User: This site is a mostly helical surface where greasy and aromatic side chains sit among lysines, glutamines and a histidine. A binder has to cover the oily parts without stranding the charged and polar ones. The target is a bacteriocin immunity protein from Lactiplantibacillus pentosus, and the binder is a nanobody, whose three loops, CDR1 to CDR3, usually do most of the gripping.
Target sequence: MDADAETLEQLIETAYQELVDNQQSISYKNGLKRMIHELRNGKGTQFVMIDLYHNFRENDMVPVMLPTNNQKLYQYTWHMLLLLREKELKNRHLISQLAETPTIFDPYL
Starting nanobody: QVQLVETGGGLVQPGGSLRLSCTASGFTSNNYLATWYRQAPGKQRELVAVIIDVGDSANYTDSVRGRFTISRDNTKNMVYLQMNSLKPEDTAVYYCNVFNANSWGQGTQVTVSS

Backbone model:
């Protein structure tokens, strides 16, 4: 898994700029801005992706109802977390943080 | 809603090859991610391969890396899994999935046996 911080930052920024006030939770939108800040301050991309997933879930986002680039961000985040979960099963330090992330039956549905 | 149909399974000898196909029909816009899973008798369903239309696009579980290739044709809403150098431990029912699918397809049986 090769998560490029520059790629992730661009995806989050594009998703942030797509959001229209009064159509999505302001808390969700503010969360995206904070995660751009986290990336720019050098937080590891795997941890920012965990934060992103929690930002979707804590704000009760329904991904198929989000604007297009926010749907792309969600799918990228889910994809990367699924790979991270598989790769890091041997690394007990991260297992507890990953326990709240998607499994193969994540409902995005 | 998205409906999934897997095809291309069969009985092959060790070292053989199969190409699985997955047709996704229904509402498929904004589906950037596609996945293959497999389930062997008595085991939980496990990830095999995933492809996404962002950045470096395909990844595999370690047991199939170098032998399997996931690919996608978005103009036909098709997902493929090329399986080479098949081994008896690859025997399973294979399922595809895409973003927004609400249910699994029936899967396609792959049996690798001499």
């Amino acid at each position: 898994m090769d998560a490029d911080a520059e790629t992730l930052e661009q995806l989050i920024e594009t998703a942030y700029q797509e959001l229209v006030d009064n159509q999505q939770s302001i808390s969700y939108k503010n969360g995206l801005k904070r995660m751009i800040h986290e990336l720019r301050n050098g937080k590891g991309t795997q941890f920012v992706m965990i934060d992103l997933y929690h930002n979707f879930r804590e704000n009760d986002m329904v991904p198929v109802m989000l604007p297009t680039n926010n749907q792309k961000l969600y799918q990228y985040t889910w994809h990367m977390l699924l790979l991270l979960r598989e790769k890091e099963l041997k690394n007990r330090h991260l297992i507890s943080q990953l326990a709240e992330t998607p499994t193969i039956f994540d409902p995005y549905l | 809603q998205v409906q999934l149909v897997e095809t291309g399974g069969g009985l092959v000898q060790p070292g053989g090859s199969l190409r699985l196909s997955c047709t996704a029909s229904g509402f498929t816009s904004n589906n950037y991610l596609a996945t293959w899973y497999r389930q062997a008798p008595g085991k939980q369903r496990e990830l095999v391969a995933v492809i996404i239309d962002v950045g470096d696009s395909a990844n595999y579980t370690d047991s199939v890396r170098g032998r399997f290739t996931i690919s996608r044709d978005n103009t036909k809403n098709m997902v493929y899994l090329q399986m080479n150098s098949l081994k008896p431990e690859d025997t399973a029912v294979y399922y595809c999935n895409v973003f927004n699918a609400n249910s699994w397809g029936q899967g396609t049986q792959v049996t690798v046996s001499s």
What should I know before changing anything?

Reply: Both the structures and the outcomes here are computed, with each predicted complex judged at its binding interface; nothing is measured. Residues are numbered sequentially along each chain. The start is the first working design, and a mutation is kept only if it is predicted to improve on it. The model cannot place the start on the target with any confidence.

User: Imagine a version that differs from the working design only by N30H+L33F in CDR1 and I52L in CDR2. How does its affinity compare?

Reply: Lower predicted affinity than the working design, by a plain margin, so the start stays. Neither version has a trustworthy placement, so no contact explains the drop. The step swaps one greasy side chain for another at 33 and 52, and adds a ring at 30, without revealing which matters.

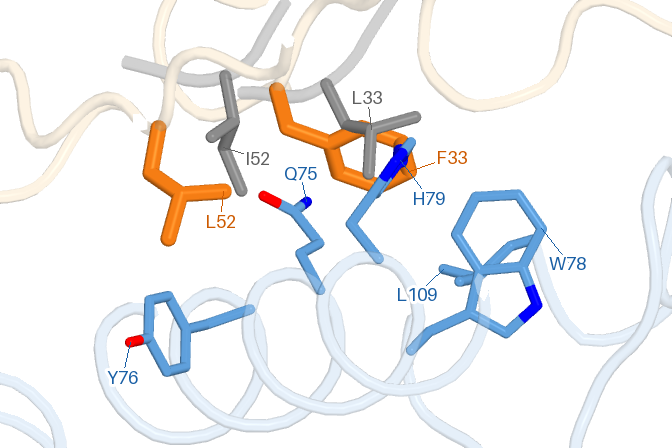
L33F and I52L, old side chains gray and new ones orange, near target residues Q75, Y76, W78, H79 and L109 in blue. The close-ups each come from a single predicted structure, whose polar contacts are dashed; some don't hold up in repeat predictions, and the text doesn't count them.

User: Is binding preserved, improved or reduced following Y32L+L33E, both in CDR1?

Reply: Reduced, the model predicts, and plainly; the start remains the working design. Y32 gives up an aromatic ring and L33 trades a greasy side chain for a negative charge. With no reliable placement before or after, the contacts cannot say which change hurts.

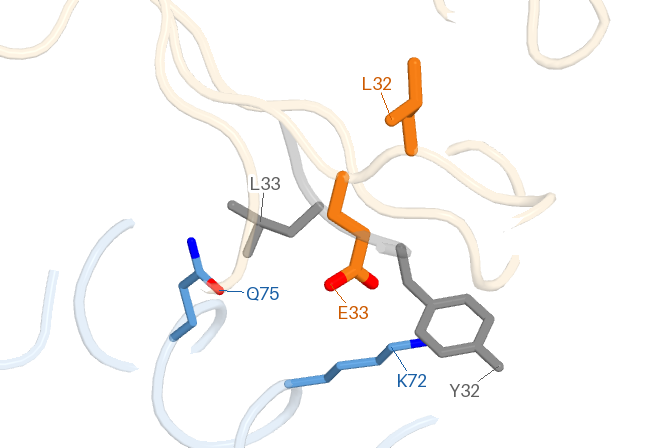
L33E and Y32L near target residues K72 and Q75, with the old binder laid onto the new pose.

User: Does the D56N variant, changed in CDR2, outperform the working design?

Reply: Yes, by a large predicted margin, and N56 is carried forward. The binder now has a usable placement on the target, yet N56 itself makes no steady contact there. The mutation removes a negative charge while keeping a similar size, which may ease docking, but the contacts do not show how.

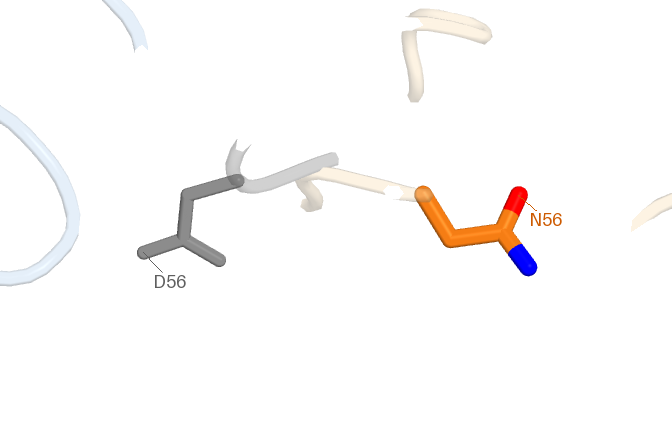
D56N, with the old binder laid onto the new pose and no target residue close enough to be drawn.

User: Does Y32D+N100Q, in CDR1 and CDR3, bind more tightly or more loosely than the working design?

Reply: More tightly, by a plain predicted margin, so both mutations are kept. Y32 lies against the target's K72 and Q75; D32 instead forms a salt bridge with K72, a natural match of opposite charges. N100 has no steady contact, and Q100 only grazes T68 and Q75. Nearby, the binder's L33 trades H79 for Y76, Y37 gains H79 and F99 gains T68. The two mutations arrive together, so the credit stays shared.

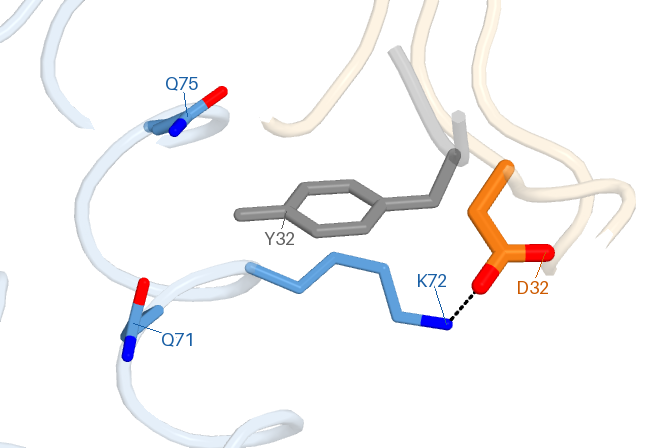
Y32D near target residues Q71, K72 and Q75.

User: Can I order I52H+N59G, both in CDR2, without worrying about losing binding?

Reply: No, predicted binding drops sharply, and the working design stands. There, I52 nestles against the target's L11, K72 and Y76, while N59 touches M80. With H52 and G59 the confident placement disappears. Histidine is more polar than isoleucine and glycine has no side chain to offer, so both losses probably count, though the step cannot separate them.

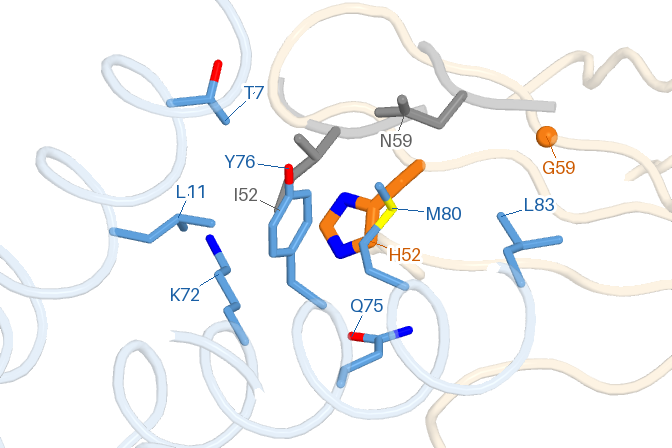
I52H and N59G near target residues T7, L11, K72, Q75, Y76, M80 and L83.

User: What is the impact of V50Y, in CDR2, on binding strength?

Reply: Predicted binding strength decreases greatly, so V50 stays. This small greasy residue rests against the target's H79. Y50 leaves the model without a dependable placement. Because this mutation is alone, the loss belongs to it; the likely reason is that tyrosine is too bulky for the space.

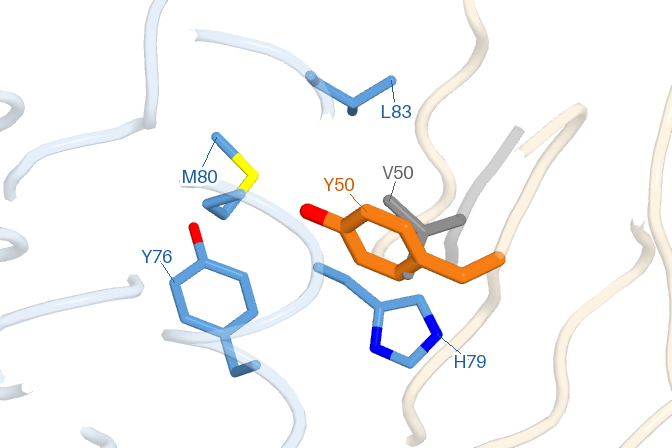
V50Y near target residues Y76, H79, M80 and L83.

User: Imagine the working design with only L33R, D53S and F99M added, one in each CDR. How does its affinity compare?

Reply: Much lower predicted affinity; none of the three is kept. L33 covers the target's Q75 and Y76, D53 holds a salt bridge with K72, and F99 spans T68, Q71, K72 and Q75. The variant has no reliable placement. Serine cannot replace aspartate's charge, and arginine puts a positive charge where a greasy side chain was, but the blame cannot be divided.

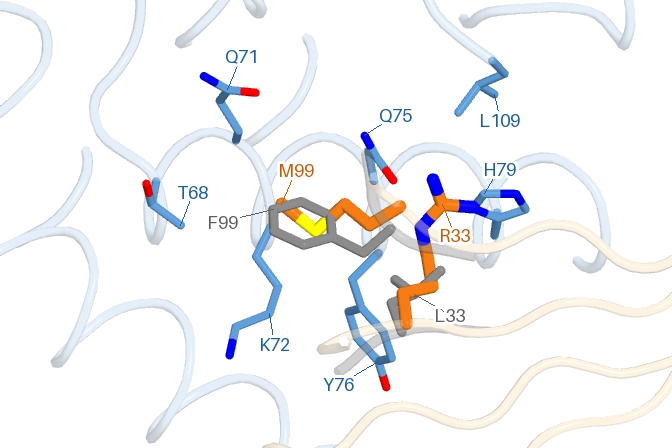
L33R and F99M near target residues T68, Q71, K72, Q75, Y76, H79 and L109, with the variant laid onto the earlier design's pose.

User: Is binding preserved, improved or reduced following T35A in CDR1 with I52V+N59P in CDR2?

Reply: Reduced, and by a large predicted margin, so the working design is unchanged. T35 sits against the target's H79, and A35 only just reaches it. V52 keeps L11, K72 and Y76, and P59 keeps M80. V54 loses T7, while G55 and N56 gain backbone hydrogen bonds to Q10 and T7, and S57 meets A3. These modest shifts do not account for so large a fall.

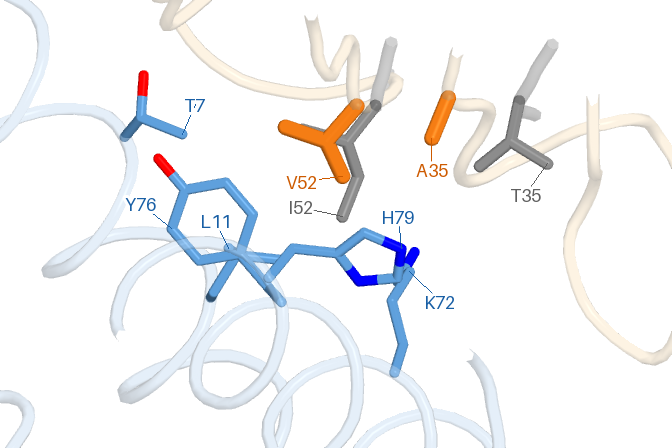
I52V and T35A near target residues T7, L11, K72, Y76 and H79.

User: Does S57D+F99I, in CDR2 and CDR3, outperform the working design?

Reply: No, it falls far short in the predictions, and neither mutation is kept. S57 touches the target's T7, and F99 covers T68, Q71, K72 and Q75. The confident placement is lost. The step adds a negative charge at 57 and removes an aromatic ring at 99, and it cannot tell which does the damage.

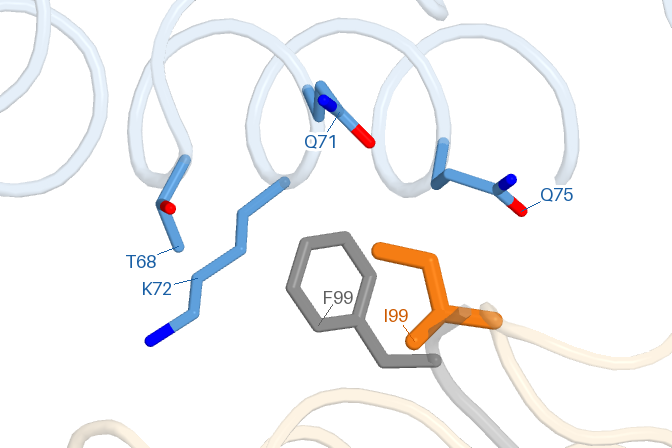
F99I near target residues T68, Q71, K72 and Q75.

User: Does F99L alone, in CDR3, bind more tightly or more loosely than the working design?

Reply: Neither; it is predicted to bind about as well, so F99 stays for now. L99 keeps the target's K72 and Q75 but gives up T68 and Q71. Its backbone gains a hydrogen bond to Q75, which may offset the smaller greasy surface.

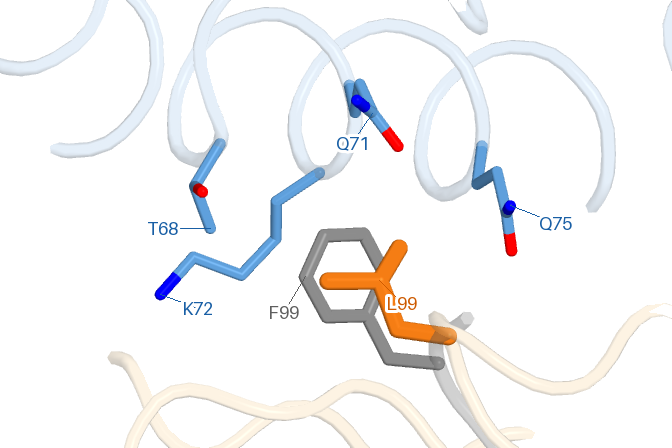
F99L near target residues T68, Q71, K72 and Q75.

User: Can I order L33V+F99Y, in CDR1 and CDR3, without worrying about losing binding?

Reply: No, a steep drop is predicted, and the working design holds. V33 still meets the target's Q75 and Y76, as L33 does. Y99 keeps Q71 and Q75 but loses T68 and K72. Valine's smaller surface and tyrosine's added polarity may both cost something, but the pair is untested apart.

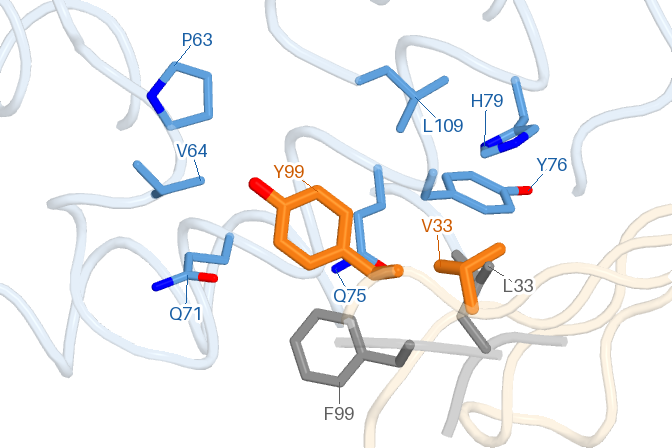
F99Y and L33V near target residues P63, V64, Q71, Q75, Y76, H79 and L109.

User: What is the impact of N30S+I52V+F99L, one in each CDR, on binding strength?

Reply: Predicted binding strength increases plainly, and all three are carried forward. Residue 30 makes no steady contact as N or S. V52 keeps the target's K72 and Y76 but releases L11. L99 keeps Q71, K72 and Q75, loses T68 and adds a backbone hydrogen bond to Q75. F99L alone is roughly neutral, so the gain probably needs the other changes, although the contacts do not show why.

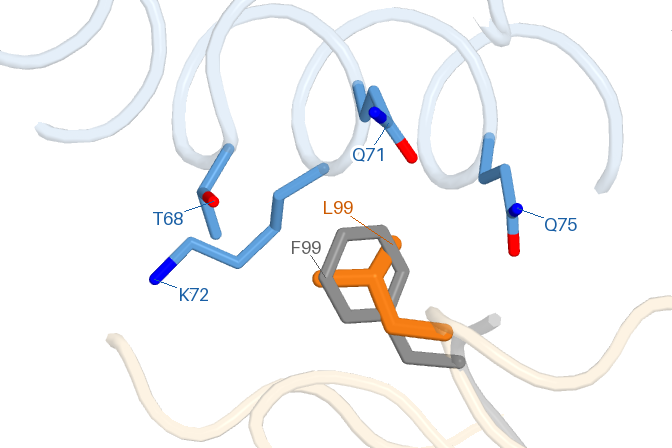
F99L near target residues T68, Q71, K72 and Q75.

User: Imagine the working design with only D32Y, V52I and L99F changed, one in each CDR. How does its affinity compare?

Reply: Much lower predicted affinity, so D32, V52 and L99 remain. Y32 touches the target's K72 and Q75 but has no negative charge to offer the lysine. I52 regains L11, while F99 loses K72 and the backbone hydrogen bond to Q75. Elsewhere, L33 loses Y76 and Y37 loses H79. The regained contact evidently does not compensate, and the three effects stay entangled.

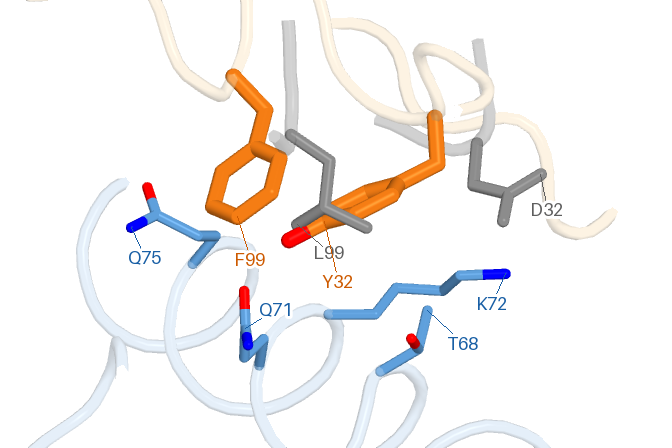
L99F and D32Y near target residues T68, Q71, K72 and Q75.

User: Is binding preserved, improved or reduced following V50W in CDR2?

Reply: Reduced, by a plain predicted margin, and V50 stays. W50 reaches more of the target than V50 does, adding M80 and L83 to H79, but the whole binder shifts. T35 gains a hydrogen bond to H79, while Y37 loses its hold on that histidine and L47 loses L83. Tryptophan's bulk probably forces the shift, so its extra contacts come at the expense of others.

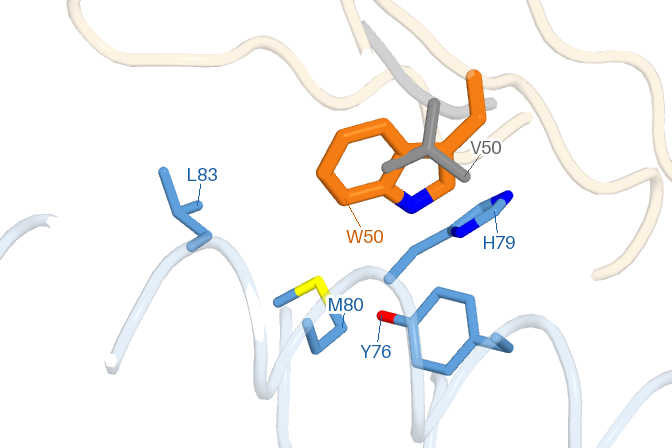
V50W near target residues Y76, H79, M80 and L83.

User: Does D32A+L33I in CDR1 with D53Y in CDR2 outperform the working design?

Reply: No, it is predicted to be far weaker, and nothing changes. D32 lies against the target's K72, D53 forms a salt bridge with it, and L33 covers K72, Q75 and Y76. The variant has no dependable placement. Removing two negative charges beside a lysine is a likely part of the cause, though L33I changes too.

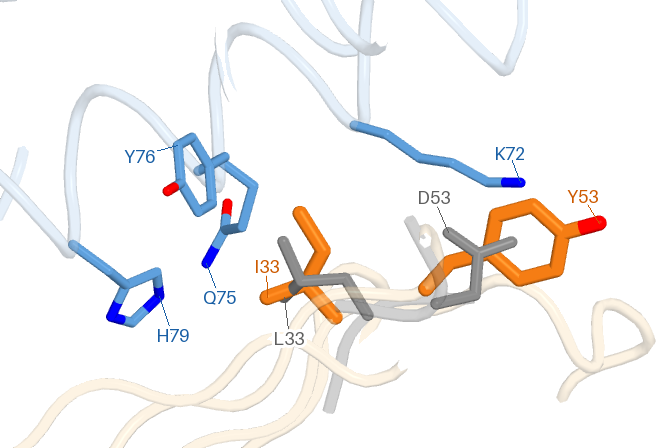
L33I and D53Y near target residues K72, Q75, Y76 and H79.

User: Does L33V in CDR1 with V52I+D53E in CDR2 bind more tightly or more loosely than the working design?

Reply: Far more loosely, by prediction, so all three are dropped. E53 keeps the negative charge of D53, which pairs with the target's K72, but is longer. V33 is smaller than L33, and I52 larger than V52. The confident placement vanishes, which suggests that size matters here as well as charge, without showing at which position.

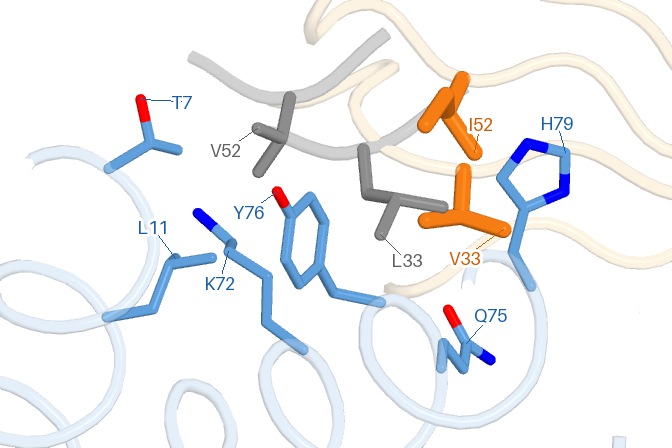
L33V and V52I near target residues T7, L11, K72, Q75, Y76 and H79.

User: Can I order D32Y+L33I in CDR1 with L99F in CDR3 without worrying about losing binding?

Reply: No, binding is predicted to drop heavily, and the working design stays. Y32 has no steady contact, where D32 meets the target's K72. I33 keeps Q75 and Y76 but loses K72, and F99 loses K72 along with the backbone hydrogen bond to Q75. All three changes loosen the grip around K72, a plausible shared cause.

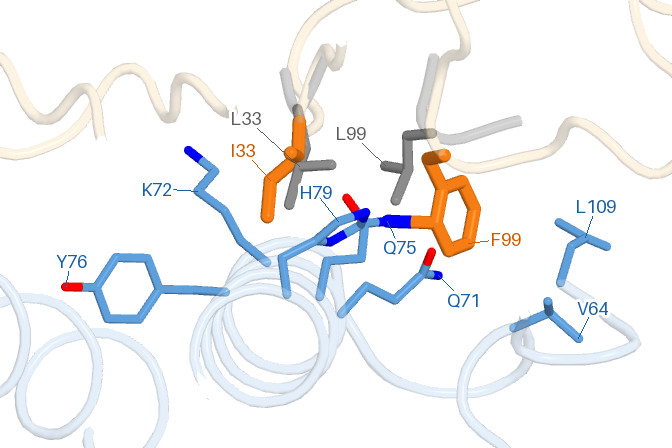
L99F and L33I near target residues V64, Q71, K72, Q75, Y76, H79 and L109, with the old binder laid onto the new pose.

User: What is the impact of L33R alone, in CDR1, on binding strength?

Reply: Predicted binding strength decreases greatly, so L33 is retained. Leucine covers the target's K72, Q75 and Y76; with R33, no placement is trustworthy. This time the loss is isolated to position 33. Arginine probably fails because it brings a positive charge close to a lysine in place of a greasy surface.

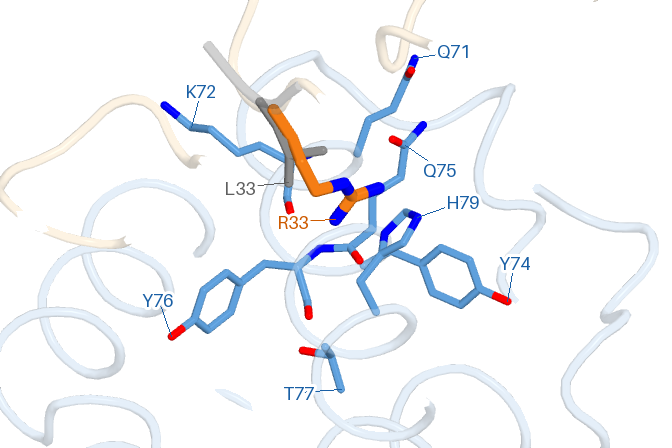
L33R near target residues Q71, K72, Y74, Q75, Y76, T77 and H79, with the variant laid onto the earlier design's pose.

User: Imagine the working design with only D32Y+T35N in CDR1 and L99N in CDR3. How does its affinity compare?

Reply: Much lower predicted affinity, and none is kept. Y32 merely brushes the target's K72. N35 keeps H79 and gains a hydrogen bond to Y108. N99 keeps K72, Q75 and the backbone hydrogen bond, but loses Q71. Replacing greasy leucine with polar asparagine and losing the charge at 32 probably outweigh the new bond, though the shares are unknown.

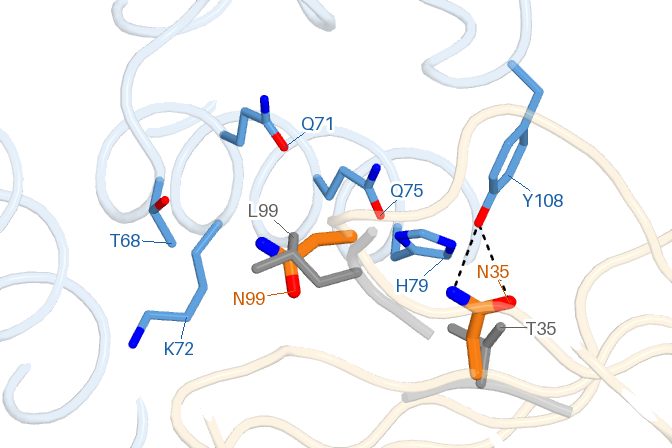
L99N and T35N near target residues T68, Q71, K72, Q75, H79 and Y108.

User: Which design is best overall, then?

Reply: The one from the N30S+I52V+F99L step, which also carries D56N and Y32D+N100Q. It is predicted to be far better than the start, with a moderately confident interface.
Best design: QVQLVETGGGLVQPGGSLRLSCTASGFTSSNDLATWYRQAPGKQRELVAVIVDVGNSANYTDSVRGRFTISRDNTKNMVYLQMNSLKPEDTAVYYCNVLQANSWGQGTQVTVSS

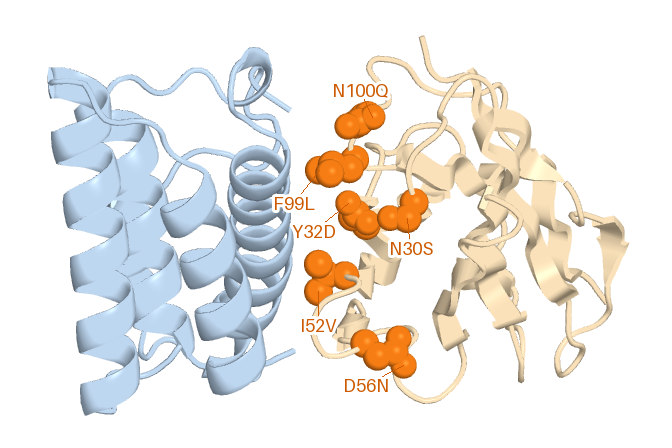
The whole final complex, target pale blue and binder pale orange, with side chains that differ from the start as orange spheres.

User: What does this target want from a binder?

Reply: The predictions favor negative charge facing the target's K72. D53 supplies a salt bridge and D32 sits close by; every step that replaces either one after it is in place is far worse, though always alongside other mutations. Next to them, position 33 wants leucine: arginine alone is ruinous, and F, E, V and I appear only in losing combinations.

Position 50 wants something small and greasy against H79, since both Y and W lose on their own. Position 52 suits valine, within the winning combination at least. At 99, F and L are close to interchangeable when swapped alone, while M, I, Y and N appear only in failed combinations. T35 by H79 and N59 by M80 are best left alone, with the same caution about mixed steps.

The framework helps too: Y37 and L47 meet H79, Q44 meets F105, and T61 hydrogen-bonds to E86. Avoid positive charge at 33, bulk at 50 and the original aspartate at 56, whose replacement by asparagine brings a large predicted gain without touching the target. Whether any of these designs really binds remains unknown.